# Nanobody mutations at an interface with BioC

The target was the pimeloyl-CoA biosynthesis protein BioC from Gemmobacter.

Target sequence: MTSTAPACARMVATETNTLLAATFDPAGARRLLDVGCGYGETTAHLAGIGFDVLGIDPSPAAISQARLRHPGLRFAVASAEDLPDDLGRFDGALCVNALHHVAPQAMQPALRRVLARLDPPAPLLVIEPLPEGSFFHAMLPVEDETHIRDLAARAIAGLVDDGDARLVDLLRWDRISLFSGLDAFLDRLVAVDPDRAATLDRNRPAIEAAWSRHAQPTEHGFRLVQPIVGWHLAPPG

Starting nanobody, numbered sequentially along the chain: DVQLQASGGGSVQAGGSLRLSCVASQNISTFSVIGWYRQVPGSQRERVALILRDYIELAGSVEGRFTISRDNAKNSIYLQMNNLKPEDSAVYYCRATDRNRYWGQGTQVTVSS

Predicted structure:
Amino acid sequence: MTSTAPACARMVATETNTLLAATFDPAGARRLLDVGCGYGETTAHLAGIGFDVLGIDPSPAAISQARLRHPGLRFAVASAEDLPDDLGRFDGALCVNALHHVAPQAMQPALRRVLARLDPPAPLLVIEPLPEGSFFHAMLPVEDETHIRDLAARAIAGLVDDGDARLVDLLRWDRISLFSGLDAFLDRLVAVDPDRAATLDRNRPAIEAAWSRHAQPTEHGFRLVQPIVGWHLAPPG
Amino acid sequence: DVQLQASGGGSVQAGGSLRLSCVASQNISTFSVIGWYRQVPGSQRERVALILRDYIELAGSVEGRFTISRDNAKNSIYLQMNNLKPEDSAVYYCRATDRNRYWGQGTQVTVSS
């Protein structure tokens, strides 16, 4: 717990968490759906500050871990594209770093189904990393998400352009991460997605080169920057 | 009611440039989406370029060649088209969206090889 991750995780969580509260509190939204909750960290944060949150993820392995890490919180194995009727309705929803993991042809249907389950005030926050910045470029030889991140942005923009969602606001900020070194960075990437582990040995020279080029040494470790975009959406009308 | 007036089309040889303009009858900053579509006869309209706040999107087939911009003071939307190819030949429509979706009349672009 006190490894190289705590300061980095706290910085990232604080900026995203601040936006989540700033969006849902003024709207009066209290019953939230966390779409693509993974291991449940965002779900747990929101529950800890007083929201009634259900985390969903299509991965049974992810949900098993979420339940182990956060006993007593509510999680279900479910896909946004195919939401079970018995999950009920919500007055807000979030999709943090998750849309770009959905198959491109399913991205808009998933968002439409989430919007259909919302009761006013009905904010939907979709938060996605941009294919930019030193964090992204250091990560490239581990996993190249350039194309899929672009497709996620296009899916959201298309949803708004089709009139199936209303764009309330579009926010940008930088997530700043500090790592003690390359191994700490790689541990973080594998903790997020264990499938990345297979690439580390295979691509080690490229990984080291990208790290050396992009990680900025500072007094407190190596600094990496990930530009983030937040799409604050609402149902049409 | 919102009116959009598109202009600037014409005929050009491959490799050439054109600049399309679209003037709106109201303040374009009030729209959630502004942009350009194109249509070849017998096909559906396809998105070419969108602006949503400060997010700009270009179709993959035109990235690096086209630029979308706006001038809020002139209520105008522009599409700068460089290095034109015969497959860019189409009727181009400007578009705006708020609670309703609005279309301009088209302007023909013809690119000869």
């Amino acid at each position: 717990m006190t490894s190289t991750a705590p300061a980095c995780a706290r910085m990232v969580a604080t900026e995203t968490n601040t936006l989540l509260a700033a969006t849902f509190d003024p709207a009066g939204a209290r019953r939230l759906l966390d779409v693509g909750c993974g291991y449940g960290e965002t779900t747990a944060h929101l529950a800890g500050i007083g929201f009634d949150v259900l985390g969903i993820d299509p991965s049974p392995a992810a949900i098993s871990q979420a339940r182990l890490r956060h006993p007593g919180l509510r999680f279900a194995v479910a896909s946004a594209e195919d939401l079970p009727d018995d999950l009920g309705r919500f007055d807000g929803a979030l999709c943090v770093n998750a849309l770009h993991h959905v198959a491109p042809q399913a991205m808009q249907p998933a968002l439409r189904r989430v919007l259909a389950r919302l009761d006013p005030p009905a904010p939907l926050l979709v938060i996605e990393p941009l294919p930019e910045g030193s964090f992204f470029h250091a990560m490239l030889p581990v996993e190249d998400e350039t194309h899929i991140r672009d497709l996620a942005a296009r899916a959201i923009a298309g949803l708004v352009d089709d009139g199936d969602a209303r764009l309330v606001d579009l926010l940008r900020w930088d997530r700043i991460s500090l790592f003690s070194g390359l191994d700490a960075f790689l541990d973080r990437l594998v903790a997020v997605d264990p499938d990345r582990a297979a690439t580390l040995d295979r691509n080690r020279p490229a990984i080291e080169a990208a790290w050396s080029r992009h990680a900025q040494p500072t007094e407190h470790g190596f600094r990496l920057v990930q530009p983030i975009v937040g799409w604050h959406l609402a149902p049409p009308g | 009611d919102v009116q959009l007036q598109a202009s600037g089309g014409g005929s050009v040889q491959a490799g050439g440039s054109l600049r399309l303009s679209c003037v709106a009858s109201q303040n374009i900053s009030t729209f959630s989406v502004i942009g350009w579509y194109r249509q070849v006869p017998g096909s559906q309209r396809e998105r070419v370029a969108l602006i949503l706040r400060d997010y700009i999107e270009l179709a993959g087939s035109v990235e690096g060649r086209f630029t979308i911009s706006r001038d809020n003071a002139k209520n105008s939307i522009y599409l700068q088209m460089n290095n034109l190819k015969p497959e860019d030949s189409a009727v181009y429509y400007c578009r705006a969206t708020d609670r309703n979706r609005y279309w301009g009349q088209g302007t023909q672009v013809t690119v000869s090889s």

All structures and binding outcomes were computational predictions, derived from modelled interfaces rather than measured.

## CDR2 and the target helix around R154

Design 1 combined Y55->F and E57->Y in CDR2. Y55 had rested against target A153, A157 and W231, while E57 formed a salt bridge with target R154. The calculation strongly disfavored the pair, and the starting nanobody remained the incumbent. The complex could not be modelled reliably, leaving the loss of the hydroxyl and the loss of the charge unresolved as causes.

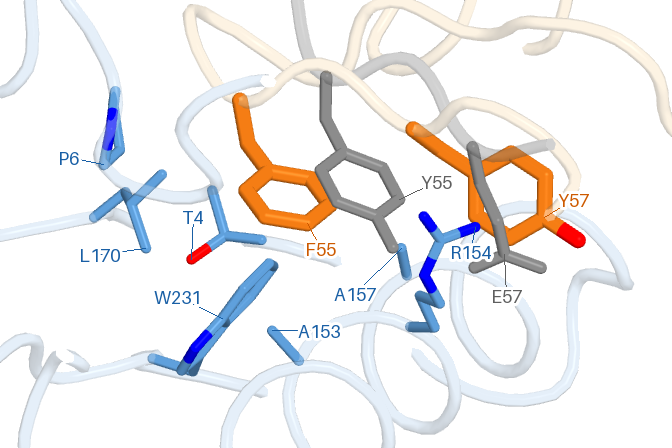
Y55->F and E57->Y near target A153, R154, A157 and W231, with old side chains gray, new ones orange and target residues blue. Only one of the repeated predictions is pictured each time, with dashes for its possible hydrogen bonds; only those that persist from model to model count as bonds in the text.

Design 2 carried Y55->K and A59->G, replacing the same tyrosine and an alanine that only grazed target R154. Predicted binding was greatly reduced. No dependable binding geometry emerged. Lysine may have suited the nonpolar surface beneath Y55 poorly, and glycine may have loosened the backbone.

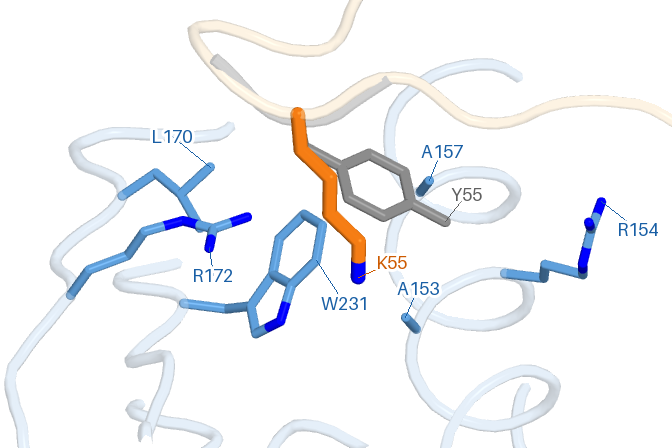
Y55->K, laid onto the earlier pose, beside target A153, A157, L170 and W231.

## CDR3, CDR1 and CDR2 around target D161

Design 3 introduced D98->S at a CDR3 position with no persistent target contact. This was predicted to weaken binding. Serine also made no lasting contact, but framework R47 lost its salt bridge to target D161. Any effect was presumably indirect, and the local contacts did not explain it.

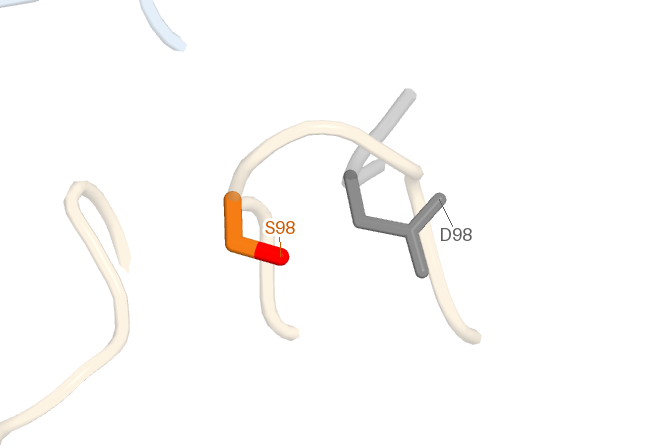
D98->S, with no target residue close enough to be drawn.

In design 4, V33->W accompanied E57->L. V33, in CDR1, had lain against target V160 and D161, and E57 had paired with target R154. The result was a large reduction in predicted binding, without a trustworthy placement of the nanobody. Tryptophan may have been too bulky for the space valine occupied, although the salt bridge was removed at the same time.

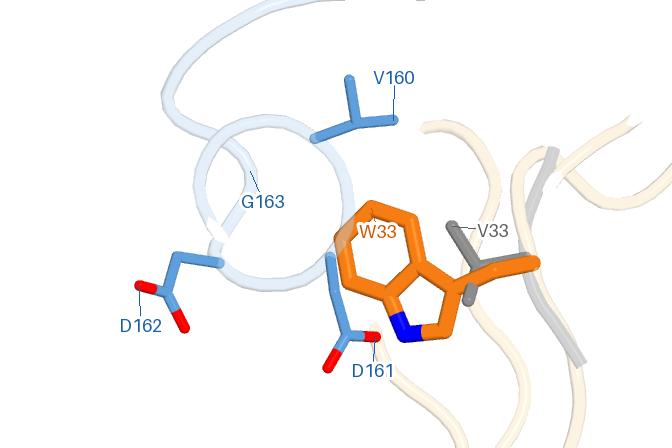
V33->W, superimposed on the earlier pose, near target V160, D161 and D162.

Design 5 paired R53->G with E57->Q, the latter again at the partner of target R154. R53 had formed a salt bridge with target D169, hydrogen-bonded to the backbone of V168 and leaned on L170. These mutations were predicted to weaken binding severely. The binding mode was uncertain, but stripping CDR2 of charged links to both a target strand and a helix was a plausible cause.

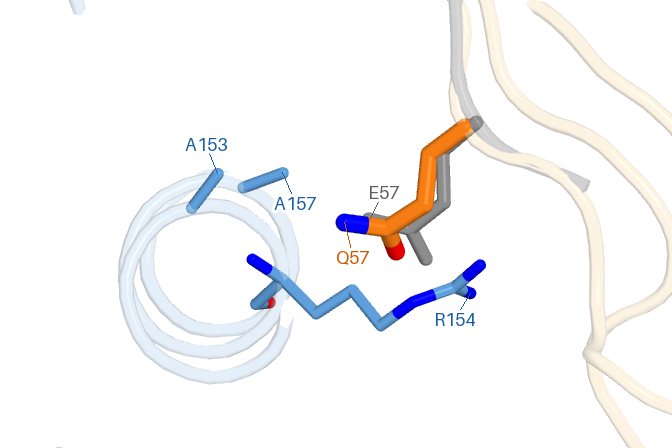
E57->Q, laid onto the earlier pose, next to target A153, R154 and A157.

Design 6 contained V33->M and Y55->S, altering the contacts with target V160 and D161 and with target A153, A157 and W231, respectively. It was heavily disfavored by the calculation, and no reliable arrangement was found. Serine could not have covered the area of an aromatic ring, and the longer methionine may have added crowding.

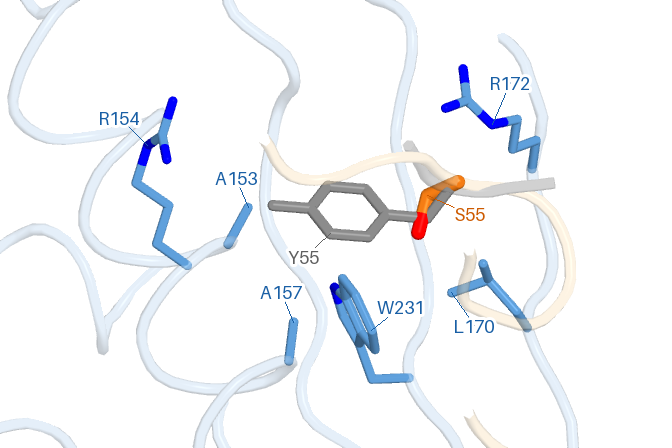
Y55->S, superimposed on the earlier pose, near target A153, A157, L170 and W231.

## The CDR3 tip and CDR2 positions 55 to 58

Design 7 made the single mutation R99->G. The arginine had hydrogen-bonded to the backbone of G237, the last residue of the target chain. Predicted binding improved, and this design became the incumbent, so later designs were built with G99. Glycine had no consistent target contact. A bond to a probably mobile chain end may have been worth little, while glycine may have eased the CDR3 turn; the contacts alone did not account for the gain.

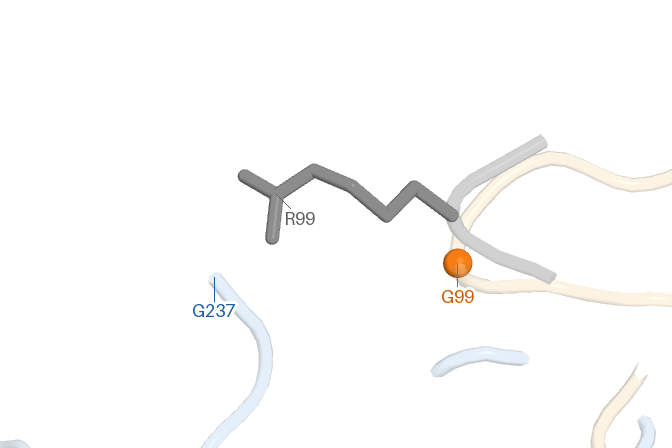
R99->G and target G237.

Design 8 joined Y55->F to D98->S. Y55 still lay against target A153, A157 and W231, and D98 had no regular partner. Predicted binding fell far below that of the incumbent, and the nanobody could not be positioned with confidence. D98->S had already been unfavorable alone, so the phenylalanine could not be assigned the whole effect.

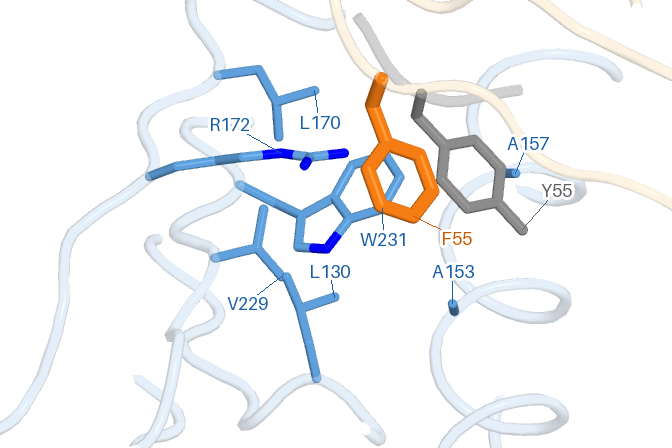
Y55->F among target L130, A153, A157, L170 and W231.

Design 9 isolated E57->Y at the salt bridge with target R154. The calculation disfavored it. Tyrosine touched R154 but could not pair with its charge. Binder R47 gained contact with target D161 and a salt bridge to D162, and Y37 also settled against D161. However, binder T97 lost its hydrogen bond to the D161 backbone, and R101 left target D162. The large ring may have shifted the nanobody without repaying the lost ion pair.

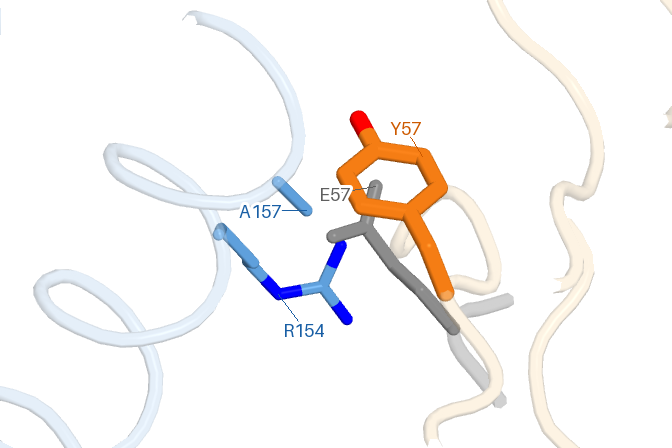
E57->Y beside target R154 and A157.

Design 10 combined Y55->F, at the contact with target A153, A157 and W231, with L58->Y. L58 had hydrogen-bonded to target R154 through its own backbone. A marked weakening of binding was predicted, with no credible model of the complex. Tyrosine could in principle have kept that backbone bond, so the original contacts offered no clear explanation.

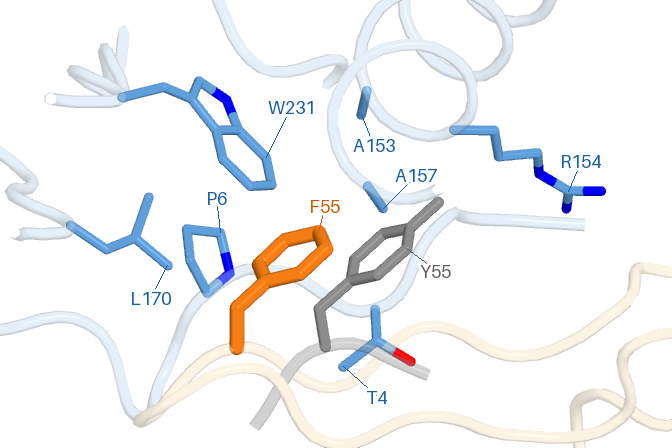
Y55->F near target A153, R154, A157, L170 and W231.

## CDR1 and the target strand from R166 to L170

Design 11 introduced S32->D and E57->I. S32, in CDR1, had only brushed target V160 and L167, while E57 held the salt bridge to target R154. The pair was favored by the calculation and was carried forward in the new incumbent.

D32 formed a salt bridge with target R166, hydrogen-bonded to the L167 backbone and lay against V160, R166 and L167. I57 contacted target R154 and A157, the latter no longer touched by Y55. Binder R47 gained a hydrogen bond to the target G158 backbone, contact with D161 and a salt bridge to D162. A new charge pair and a compact hydrophobic contact may together have outweighed the lost salt bridge, but their contributions were not separated.

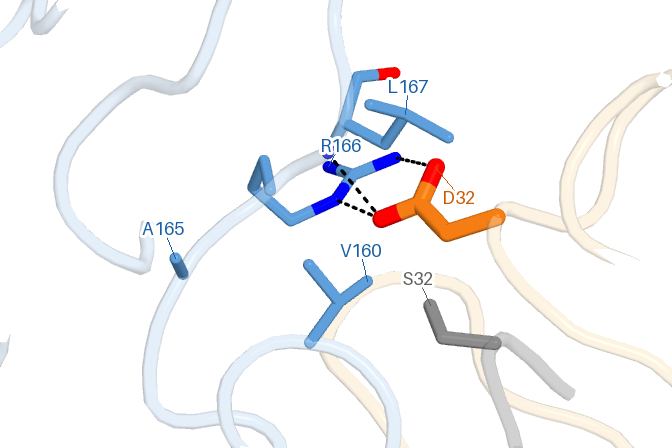
S32->D near target V160, A165, R166 and L167.

Design 12 tested Y55->F alone, with the tyrosine now seated against target L130, A153, L170 and W231. Predicted binding was reduced. Phenylalanine kept these neighbors and added target V229, and binder L52 reached W231. Binder D32, however, lost its close packing with target R166 and L167 and its hydrogen bond to the L167 backbone. Removing the hydroxyl may have reseated the ring at the expense of CDR1, although no hydrogen bond from that hydroxyl had been identified.

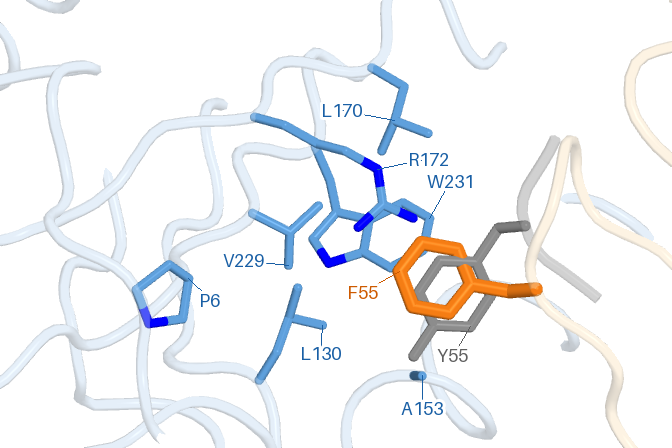
Y55->F among target L130, A153, L170, V229 and W231.

Design 13 carried V33->A and D98->S. V33 touched target V160 and D161, and the D98 backbone had by now acquired a hydrogen bond to target R166. The combination was predicted to strengthen binding, and both mutations entered the incumbent.

A33 retained only the D161 contact, and S98 just skimmed R166. Binder L52 gained target W231, whereas D32 lost V160 and R47 lost its bond to G158. The smaller alanine may have allowed the nanobody to settle differently, but the contacts gave no clear reason for the gain. Because D98->S had been unfavorable in the starting nanobody, it either depended on context or was outweighed here.

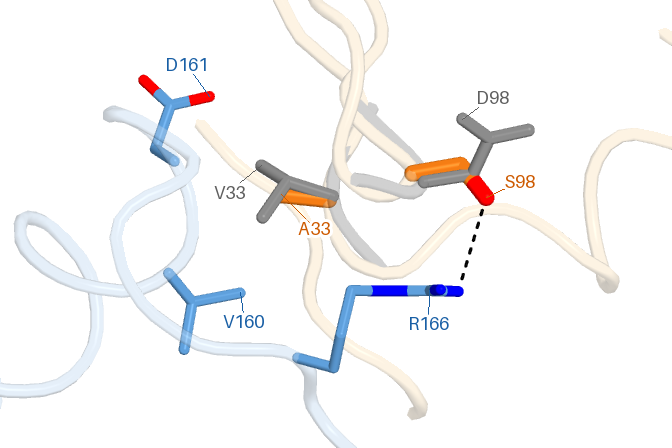
V33->A and D98->S near target V160, D161 and R166.

Design 14 paired Y55->I with G99->F. Y55 spanned target L130, A153, L170 and W231, and G99 lightly touched target G163 and R166. The calculation disfavored this design by a wide margin, and the incumbent was kept. I55 reached only L170 and W231, and binder I57 lost target A157. F99 lay against R166, binder L50 gained A157, and binder R101 bonded to the target D162 backbone. These additions apparently did not offset the reduced coverage at position 55, the bulk at position 99, or both.

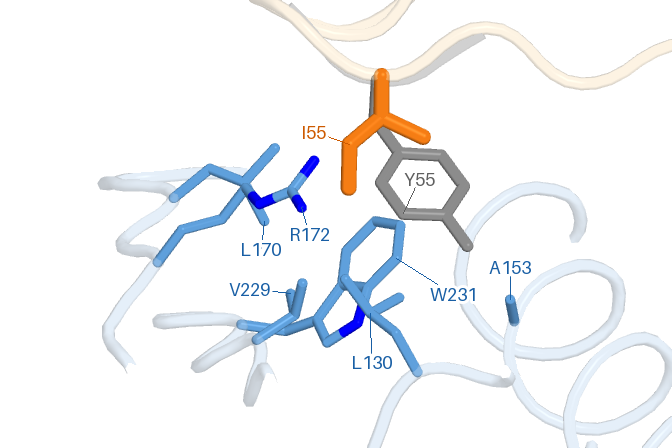
Y55->I near target L130, A153, L170 and W231.

## The assembled interface

Design 13 was the best overall, carrying S32->D, V33->A, E57->I, D98->S and R99->G. Its interface was modelled with confidence, and its predicted binding was greatly improved over the start.

Final sequence: DVQLQASGGGSVQAGGSLRLSCVASQNISTFDAIGWYRQVPGSQRERVALILRDYIILAGSVEGRFTISRDNAKNSIYLQMNNLKPEDSAVYYCRATSGNRYWGQGTQVTVSS

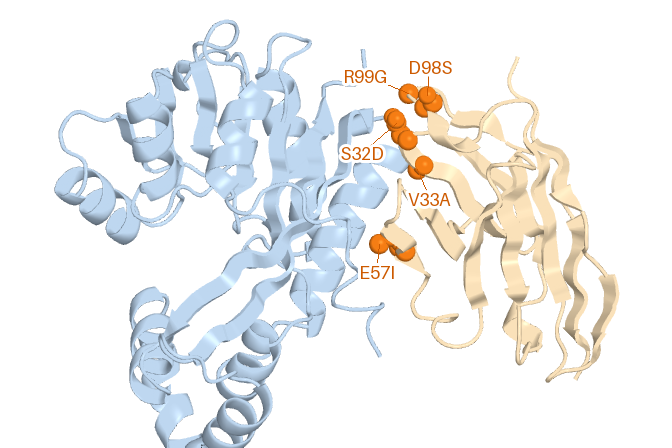
The final complex, with the target pale blue, the binder pale orange and side chains differing from the start as orange spheres.

The predictions favored basic and polar groups around target D161 and D162, supplied by binder Y37, R47, R95, T97 and R101. They favored tyrosine at binder position 55, over target L130, A153, L170 and W231, with L52 covering the adjacent nonpolar surface and R53 meeting the strand at L167 and L170. The best design also placed an aspartate at position 32 opposite target R166 and an isoleucine at 57 against target R154 and A157. R154 retained polar partners in binder E63 and the L58 backbone.

Small residues at binder positions 33 and 99 were preferred. The predictions argued against tyrosine at 57 and against replacing Y55, even with phenylalanine. Designs that enlarged position 33, removed R53, or placed an aromatic ring at 58 or 99 were also disfavored, though each of those mutations was examined only alongside another.